# Editing a minibinder against the Brachyspira ferric uptake regulator

The target was the ferric uptake regulator from Brachyspira.

Target sequence: MNNTRNTIQKQVILNAVRELKNHPTSEEVYNYIKPNFPSISLGTVYRNLNLLSENNEIQKISIIDDAVRFDHITGEHYHFQCDKCKKLIDINLPYNKDLDEAVSKKYNVEIDKHDIVFIGICKSCKSE

Starting binder: QNHKSKAQQIREILDDLKENQPKLHKKFMKKIKKNPGIEVVEKFIRKSDFVAAVSFQYLIEVLRQQ

A model of the two together, with the target as the first chain:
Amino acid sequence: MNNTRNTIQKQVILNAVRELKNHPTSEEVYNYIKPNFPSISLGTVYRNLNLLSENNEIQKISIIDDAVRFDHITGEHYHFQCDKCKKLIDINLPYNKDLDEAVSKKYNVEIDKHDIVFIGICKSCKSE
Amino acid sequence: QNHKSKAQQIREILDDLKENQPKLHKKFMKKIKKNPGIEVVEKFIRKSDFVAAVSFQYLIEVLRQQ
């Protein structure tokens, strides 16, 4: 039963992230699926979200003063967080390889990837 | 290697559905017994919540294994 149950659990959790689209935390994913998936535990949700992130099926977003969040979009892209309302916005600027190359050359390191989170005031909060 | 038969996989999917959504499981089993076929499973995918739809989609994938 473990392999089949694990397959269903993983796919349900992945689908929940894709449906929520609001950069959910582990607890938000859990609360979303629990009504129709009463056997699920928060621990199982957390472990599956980390597994899905490690396998590049979702993106794990670490923001300094906030809980870890998960993004259904896996392509290389950046984020913006509003300091006022704390909402995350996807930033569709292309991945900037020139940053990786400059760091690699200057510090003699291999760069696998980088992430950028822009911090500021969103459009809605700016107009208030 | 720990290979599972097609029948064992189907049983496990349906047991998981029974555990989590027993009313839906009962309704599904009644319909499939009366009219066996992938078309019944496809109808349930379209009308179910997204959690149950995963189980039904996986069921279709197992049923189509060669």
């Amino acid at each position: 039963m473990n392999n089949t149950r694990n397959t269903i659990q993983k796919q349900v959790i992945l689908n929940a992230v894709r449906e929520l689209k609001n950069h959910p935390t582990s607890e938000e994913v859990y609360n979303y699926i629990k009504p129709n998936f009463p056997s699920i535990s928060l621990g199982t949700v957390y472990r599956n979200l980390n597994l899905l992130s490690e396998n590049n099926e979702i993106q794990k977003i670490s923001i300094i003063d906030d809980a870890v969040r998960f993004d259904h979009i896996t392509g290389e892209h950046y984020h913006f967080q509003c300091d006022k309302c704390k909402k995350l916005i996807d930033i569709n600027l292309p991945y900037n390889k020139d940053l990786d190359e400059a760091v690699s050359k200057k510090y003699n390191v291999e760069i696998d990837k980088h992430d950028i989170v822009f911090i500021g005031i969103c459009k809605s909060c700016k107009s208030e | 290697q720990n290979h599972k038969s097609k029948a064992q996989q189907i049983r496990e999917i349906l047991d998981d559905l029974k555990e989590n959504q027993p009313k839906l499981h009962k309704k599904f089993m009644k319909k499939i017994k009366k009219n066996p076929g992938i078309e019944v499973v496809e109808k349930f995918i379209r009308k179910s919540d997204f959690v149950a739809a995963v189980s039904f989609q996986y069921l279709i994938e197992v049923l189509r294994q060669q």

All structures and binding outcomes described here were computed, and none was measured.

## 1. P36G and F50V

The starting binder was the first parent sequence. Its loop residue P36 had no consistent target contact, while F50, in helix 4, lay against target N15, A16, E19, Y32 and I33. With P36G and F50V, predicted binding was far weaker, and no reliable complex emerged. Valine probably could not cover the ring's broad footprint, although glycine may also have loosened the loop.

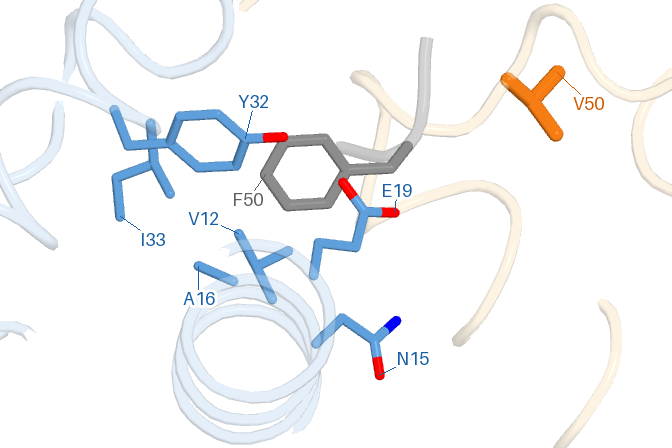
F50V overlaid on the parent pose, with the old side chain gray, the new one orange and target V12, N15, A16, E19, Y32 and I33 blue. Dashes in these pictures mark polar contacts in a single prediction; the discussion ignores those that don't recur across predictions.

## 2. Y58D

Y58D replaced a helix 4 tyrosine that rested on target T4, T7 and I8. The variant was a much poorer predicted binder and could not be placed with confidence. A short, charged aspartate presumably made a poor cover for these methyl-bearing side chains.

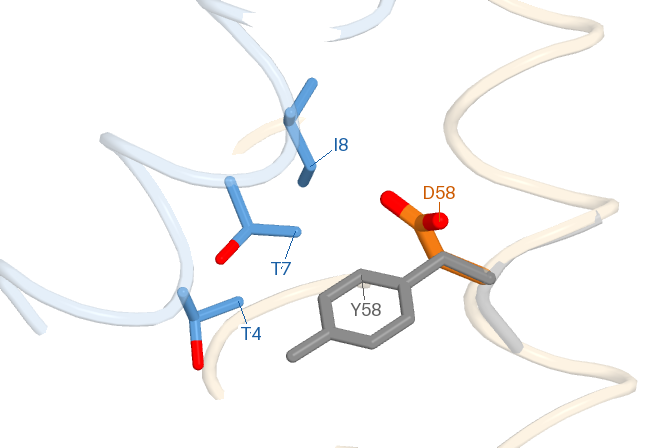
Y58D overlaid on the parent pose near target T4, T7 and I8.

## 3. D15M and F50I

D15M altered a helix 1 residue without lasting target contact, and F50I replaced the ring lying between target N15, A16, E19, Y32 and I33. Predicted binding was far weaker, with no dependable pose. Hydrophobicity alone may not suffice at position 50, though D15M could have contributed.

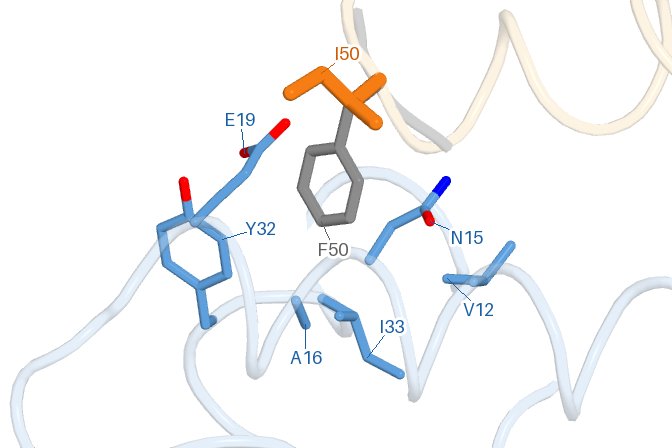
F50I overlaid on the parent pose near target N15, A16, Y32 and I33.

## 4. K4Y and V54L

The binder's K4 only grazed target M1 through T4, whereas V54, in helix 4, sat against I8, Q11 and V12. Combining K4Y with V54L gave a much poorer predicted binder whose placement was uncertain. Leucine may have crowded a snug site, but its effect could not be separated from the tyrosine's.

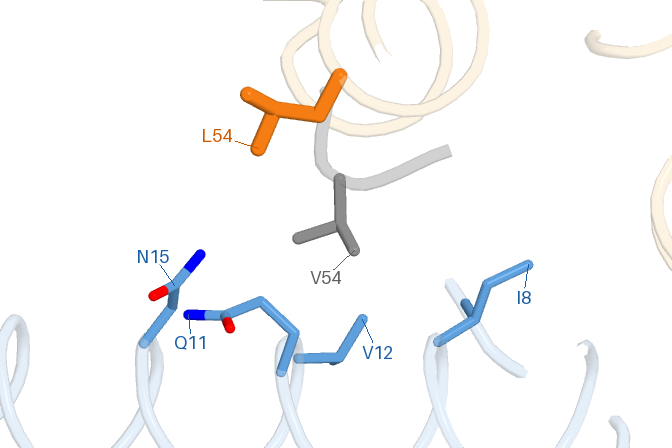
V54L overlaid on the parent pose near target I8, Q11, V12 and N15.

## 5. E19D

E19D shortened the helix 1 glutamate that formed a salt bridge with target R5. Predicted binding became far weaker, and the complex was unresolved. Since the charge was preserved, reach probably mattered, or perhaps aspartate's lower helix propensity.

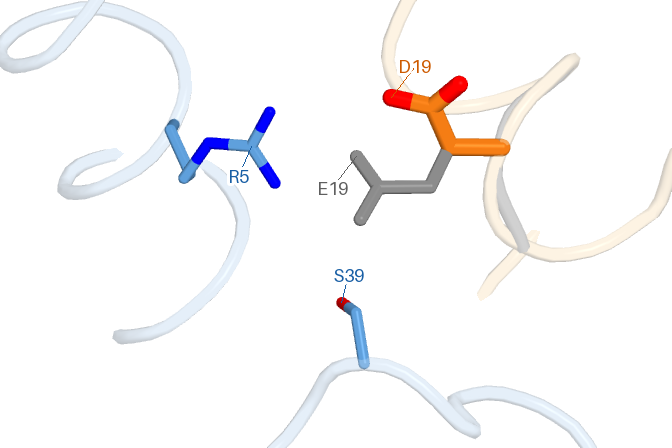
E19D overlaid on the parent pose near target R5 and S39.

## 6. E19W and F50E

E19W replaced the binder's salt-bridge partner for target R5, and F50E replaced the ring beside target A16, Y32 and I33. The result was a far poorer predicted binder with no credible pose. Either losing the charge pair or putting an acid on a largely nonpolar patch could explain this.

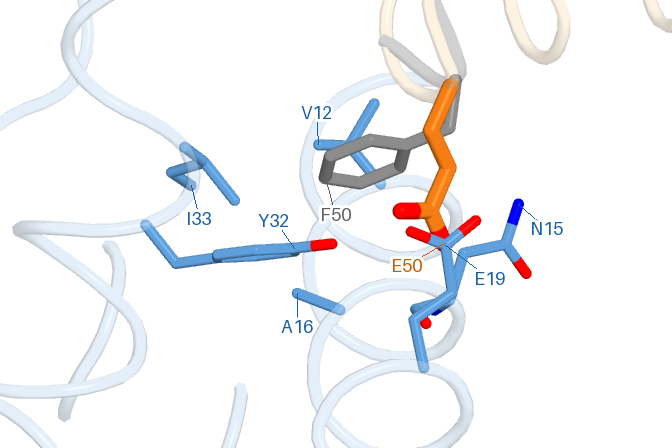
F50E overlaid on the parent pose near target A16, E19, Y32 and I33.

## 7. Q1N and K4Q

Q1N and K4Q changed the binder's N-terminal loop, where Q1 had no steady contact and K4 skimmed target M1 through T4. Predicted binding was stronger, and this variant became the parent sequence. The new N1 brushed target N3, and Q4 hydrogen-bonded to target T4. That bond may have helped, although neither edit was tested alone.

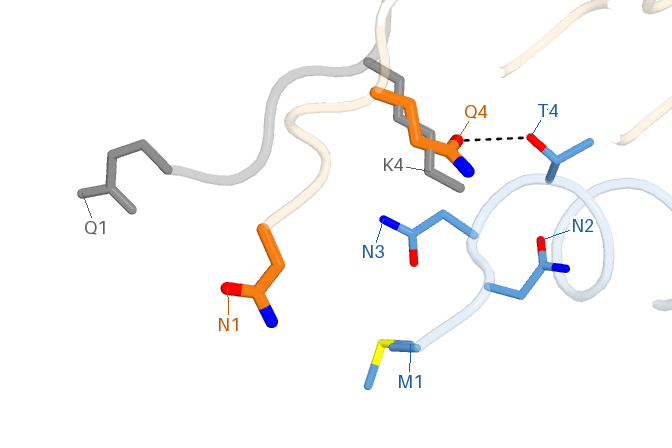
K4Q and Q1N beside target M1, N2, N3 and T4.

## 8. Q4K and Q57K

Q4K restored lysine in place of the glutamine bonded to target T4, while Q57K changed a helix 4 residue with no regular target contact. Predicted binding was much weaker, and no trustworthy pose remained. The starting binder had tolerated K4, so the lost bond seemed an incomplete explanation, and the added charge at 57 may have contributed.

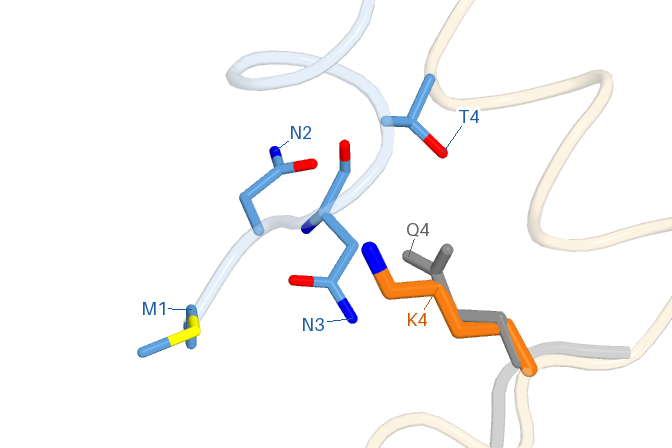
Q4K overlaid on the parent pose near target M1, N2, N3 and T4.

## 9. E12L and E19L

In binder helix 1, E12 touched and hydrogen-bonded to target T4, and E19 paired with R5 while contacting S39. E12L and E19L together made a far poorer predicted binder, without a settled position on the target. Leucine could supply neither polar interaction, and the earlier E19D result made the salt bridge a likely factor.

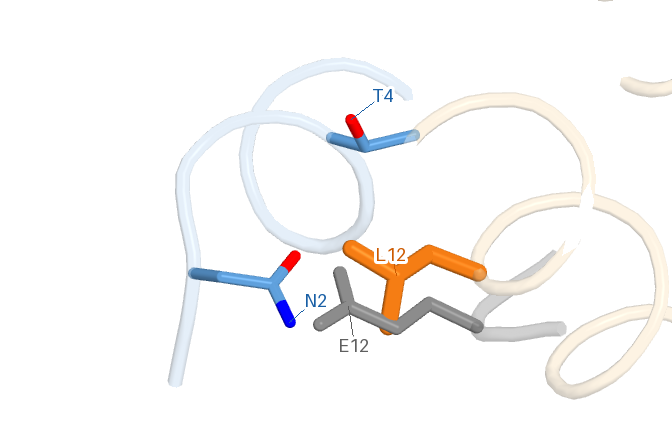
E12L beside target N2 and T4.

## 10. E19Q and Y58Q

E19Q neutralized the binder's partner for target R5, and Y58Q removed the ring covering target T4, T7 and I8. Much weaker predicted binding followed, with no convincing complex. Glutamine offered neither the charge nor the aromatic face, and either loss might have sufficed.

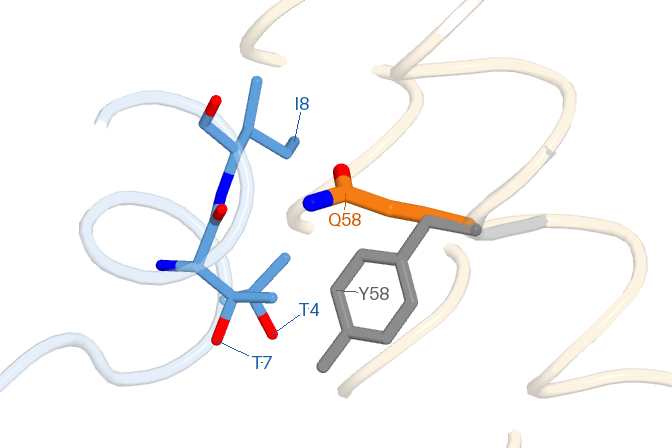
Y58Q overlaid on the parent pose near target T4, T7 and I8.

## 11. S55Y

S55Y enlarged a helix 4 serine that scarcely reached target I8. The variant was a far better predicted binder and became the parent sequence. Y55 settled against I8, probably burying more of its nonpolar surface. The hydrogen bond from binder Q4 to target T4 disappeared, suggesting that it was dispensable here.

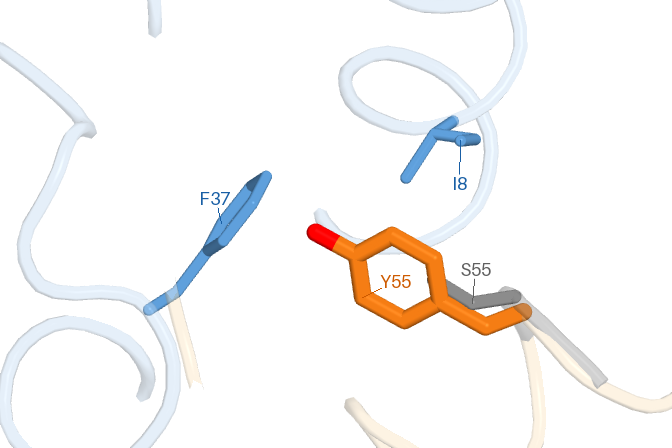
S55Y beside target I8 and F37.

## 12. I13S

I13S replaced a helix 1 isoleucine that leaned on target T4 in the new parent sequence. Predicted binding was about the same, and the edit was not kept. S13 only brushed T4 and I8, while binder Y58 gained a hydrogen bond to T4, possibly offsetting the lost packing.

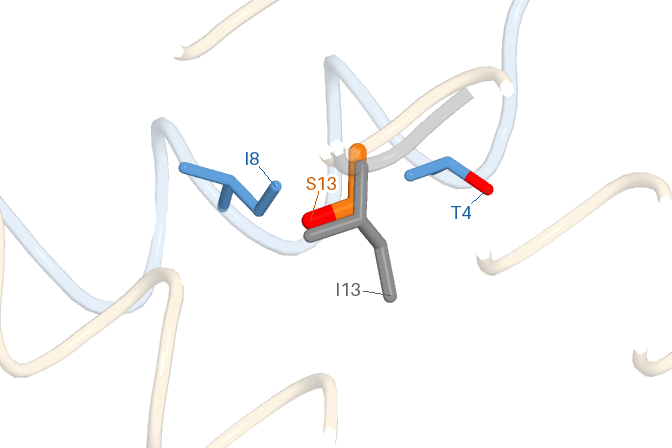
I13S beside target T4 and I8.

## 13. N20V

The binder's N20, in helix 1, lay against target F37 and P38 and hydrogen-bonded to both the backbone and side chain of S39. With N20V, predicted binding was weaker. Valine kept only the F37 contact, and the missing hydrogen bonds plausibly contributed. Elsewhere, binder D16 gained packing against R5, F50 left N15, and Y58 exchanged T4 and I8 for Q11.

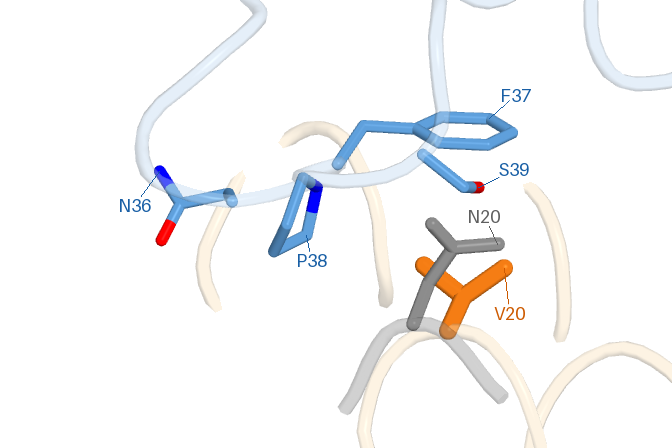
N20V beside target N36, F37, P38 and S39.

## 14. E12A

E12A trimmed the binder glutamate that touched and hydrogen-bonded to target T4. Predicted binding was essentially unchanged, and the parent sequence was retained. Alanine still contacted T4, so the hydrogen bond apparently added little.

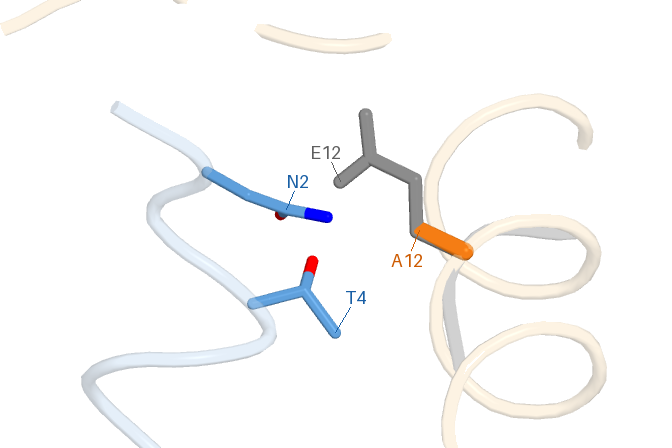
E12A beside target N2 and T4.

## 15. I13Y and V51I

I13Y enlarged the binder residue resting on target T4, and V51I enlarged a helix 4 residue lodged against target V12, N36 and F37. This variant was a far poorer predicted binder. Both positions kept their partners, with Y13 also reaching I8 and I51 reaching I33. These contacts did not explain the decline, though crowding at either site was possible.

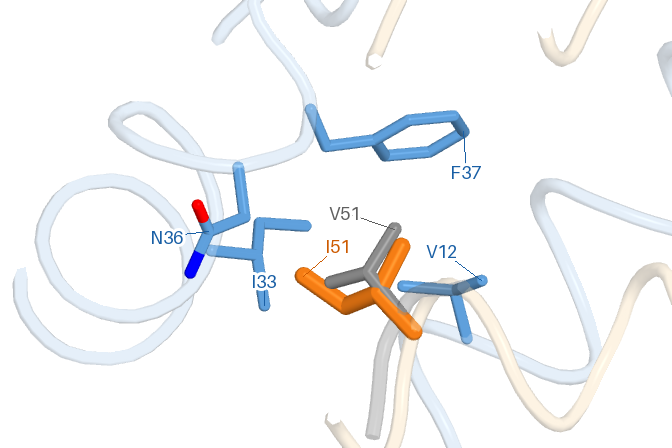
V51I beside target V12, I33, N36 and F37.

## 16. N20Q

N20Q lengthened the binder amide that contacted target F37 and P38 and hydrogen-bonded to S39. Predicted binding was weaker. Glutamine preserved all these interactions, so the contacts offered no explanation, but a longer, more flexible side chain may have been costlier to hold in place.

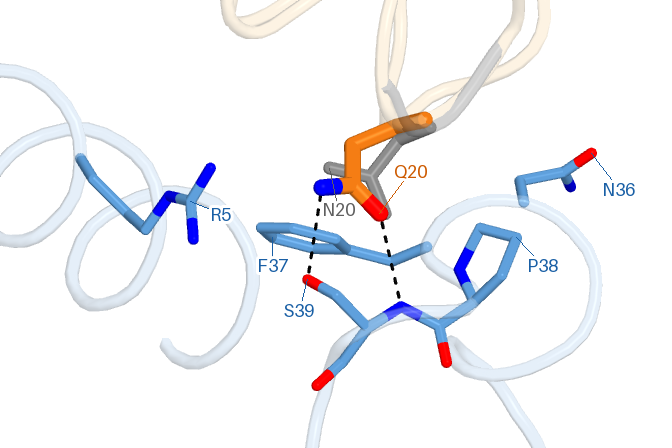
N20Q beside target R5, N36, F37, P38 and S39.

## What the predictions favor

The best design was variant 11, carrying Q1N, K4Q and S55Y. It had a confidently modelled interface and far stronger predicted binding than the starting binder.

Final binder: NNHQSKAQQIREILDDLKENQPKLHKKFMKKIKKNPGIEVVEKFIRKSDFVAAVYFQYLIEVLRQQ

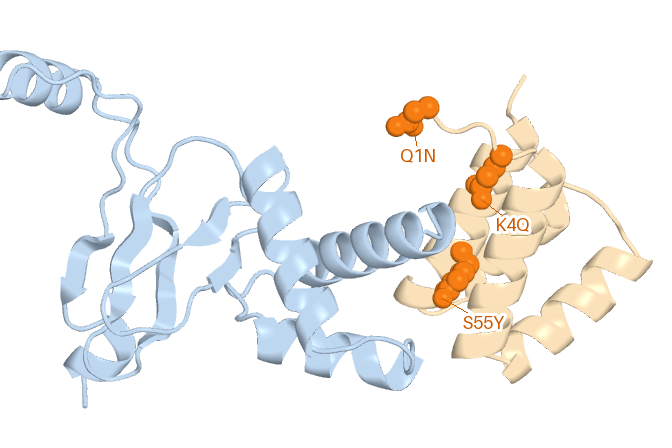
The final complex, with the target pale blue, the binder pale orange and side chains differing from the start as orange spheres.

On binder helix 4, the predictions favored aromatic residues at 55 and 58, covering target I8 and, for Y58, T4 and T7. They also supported keeping F50 against A16, Y32 and I33, and compact valines at 51 and 54 beside V12, although those positions were only changed in paired edits.

On binder helix 1, they favored glutamate at 19 for target R5 and asparagine at 20 for the F37–S39 loop. Binder D16 also paired with R5, and Q21 and D49 met N36, but none of these was varied. Positions 12 and 13 each tolerated a smaller side chain.

The changes to avoid, by these predictions, were shortening E19, lengthening N20 or making it nonpolar, and putting aspartate at 58, with more tentative cautions against replacing the F50 ring or enlarging the valines.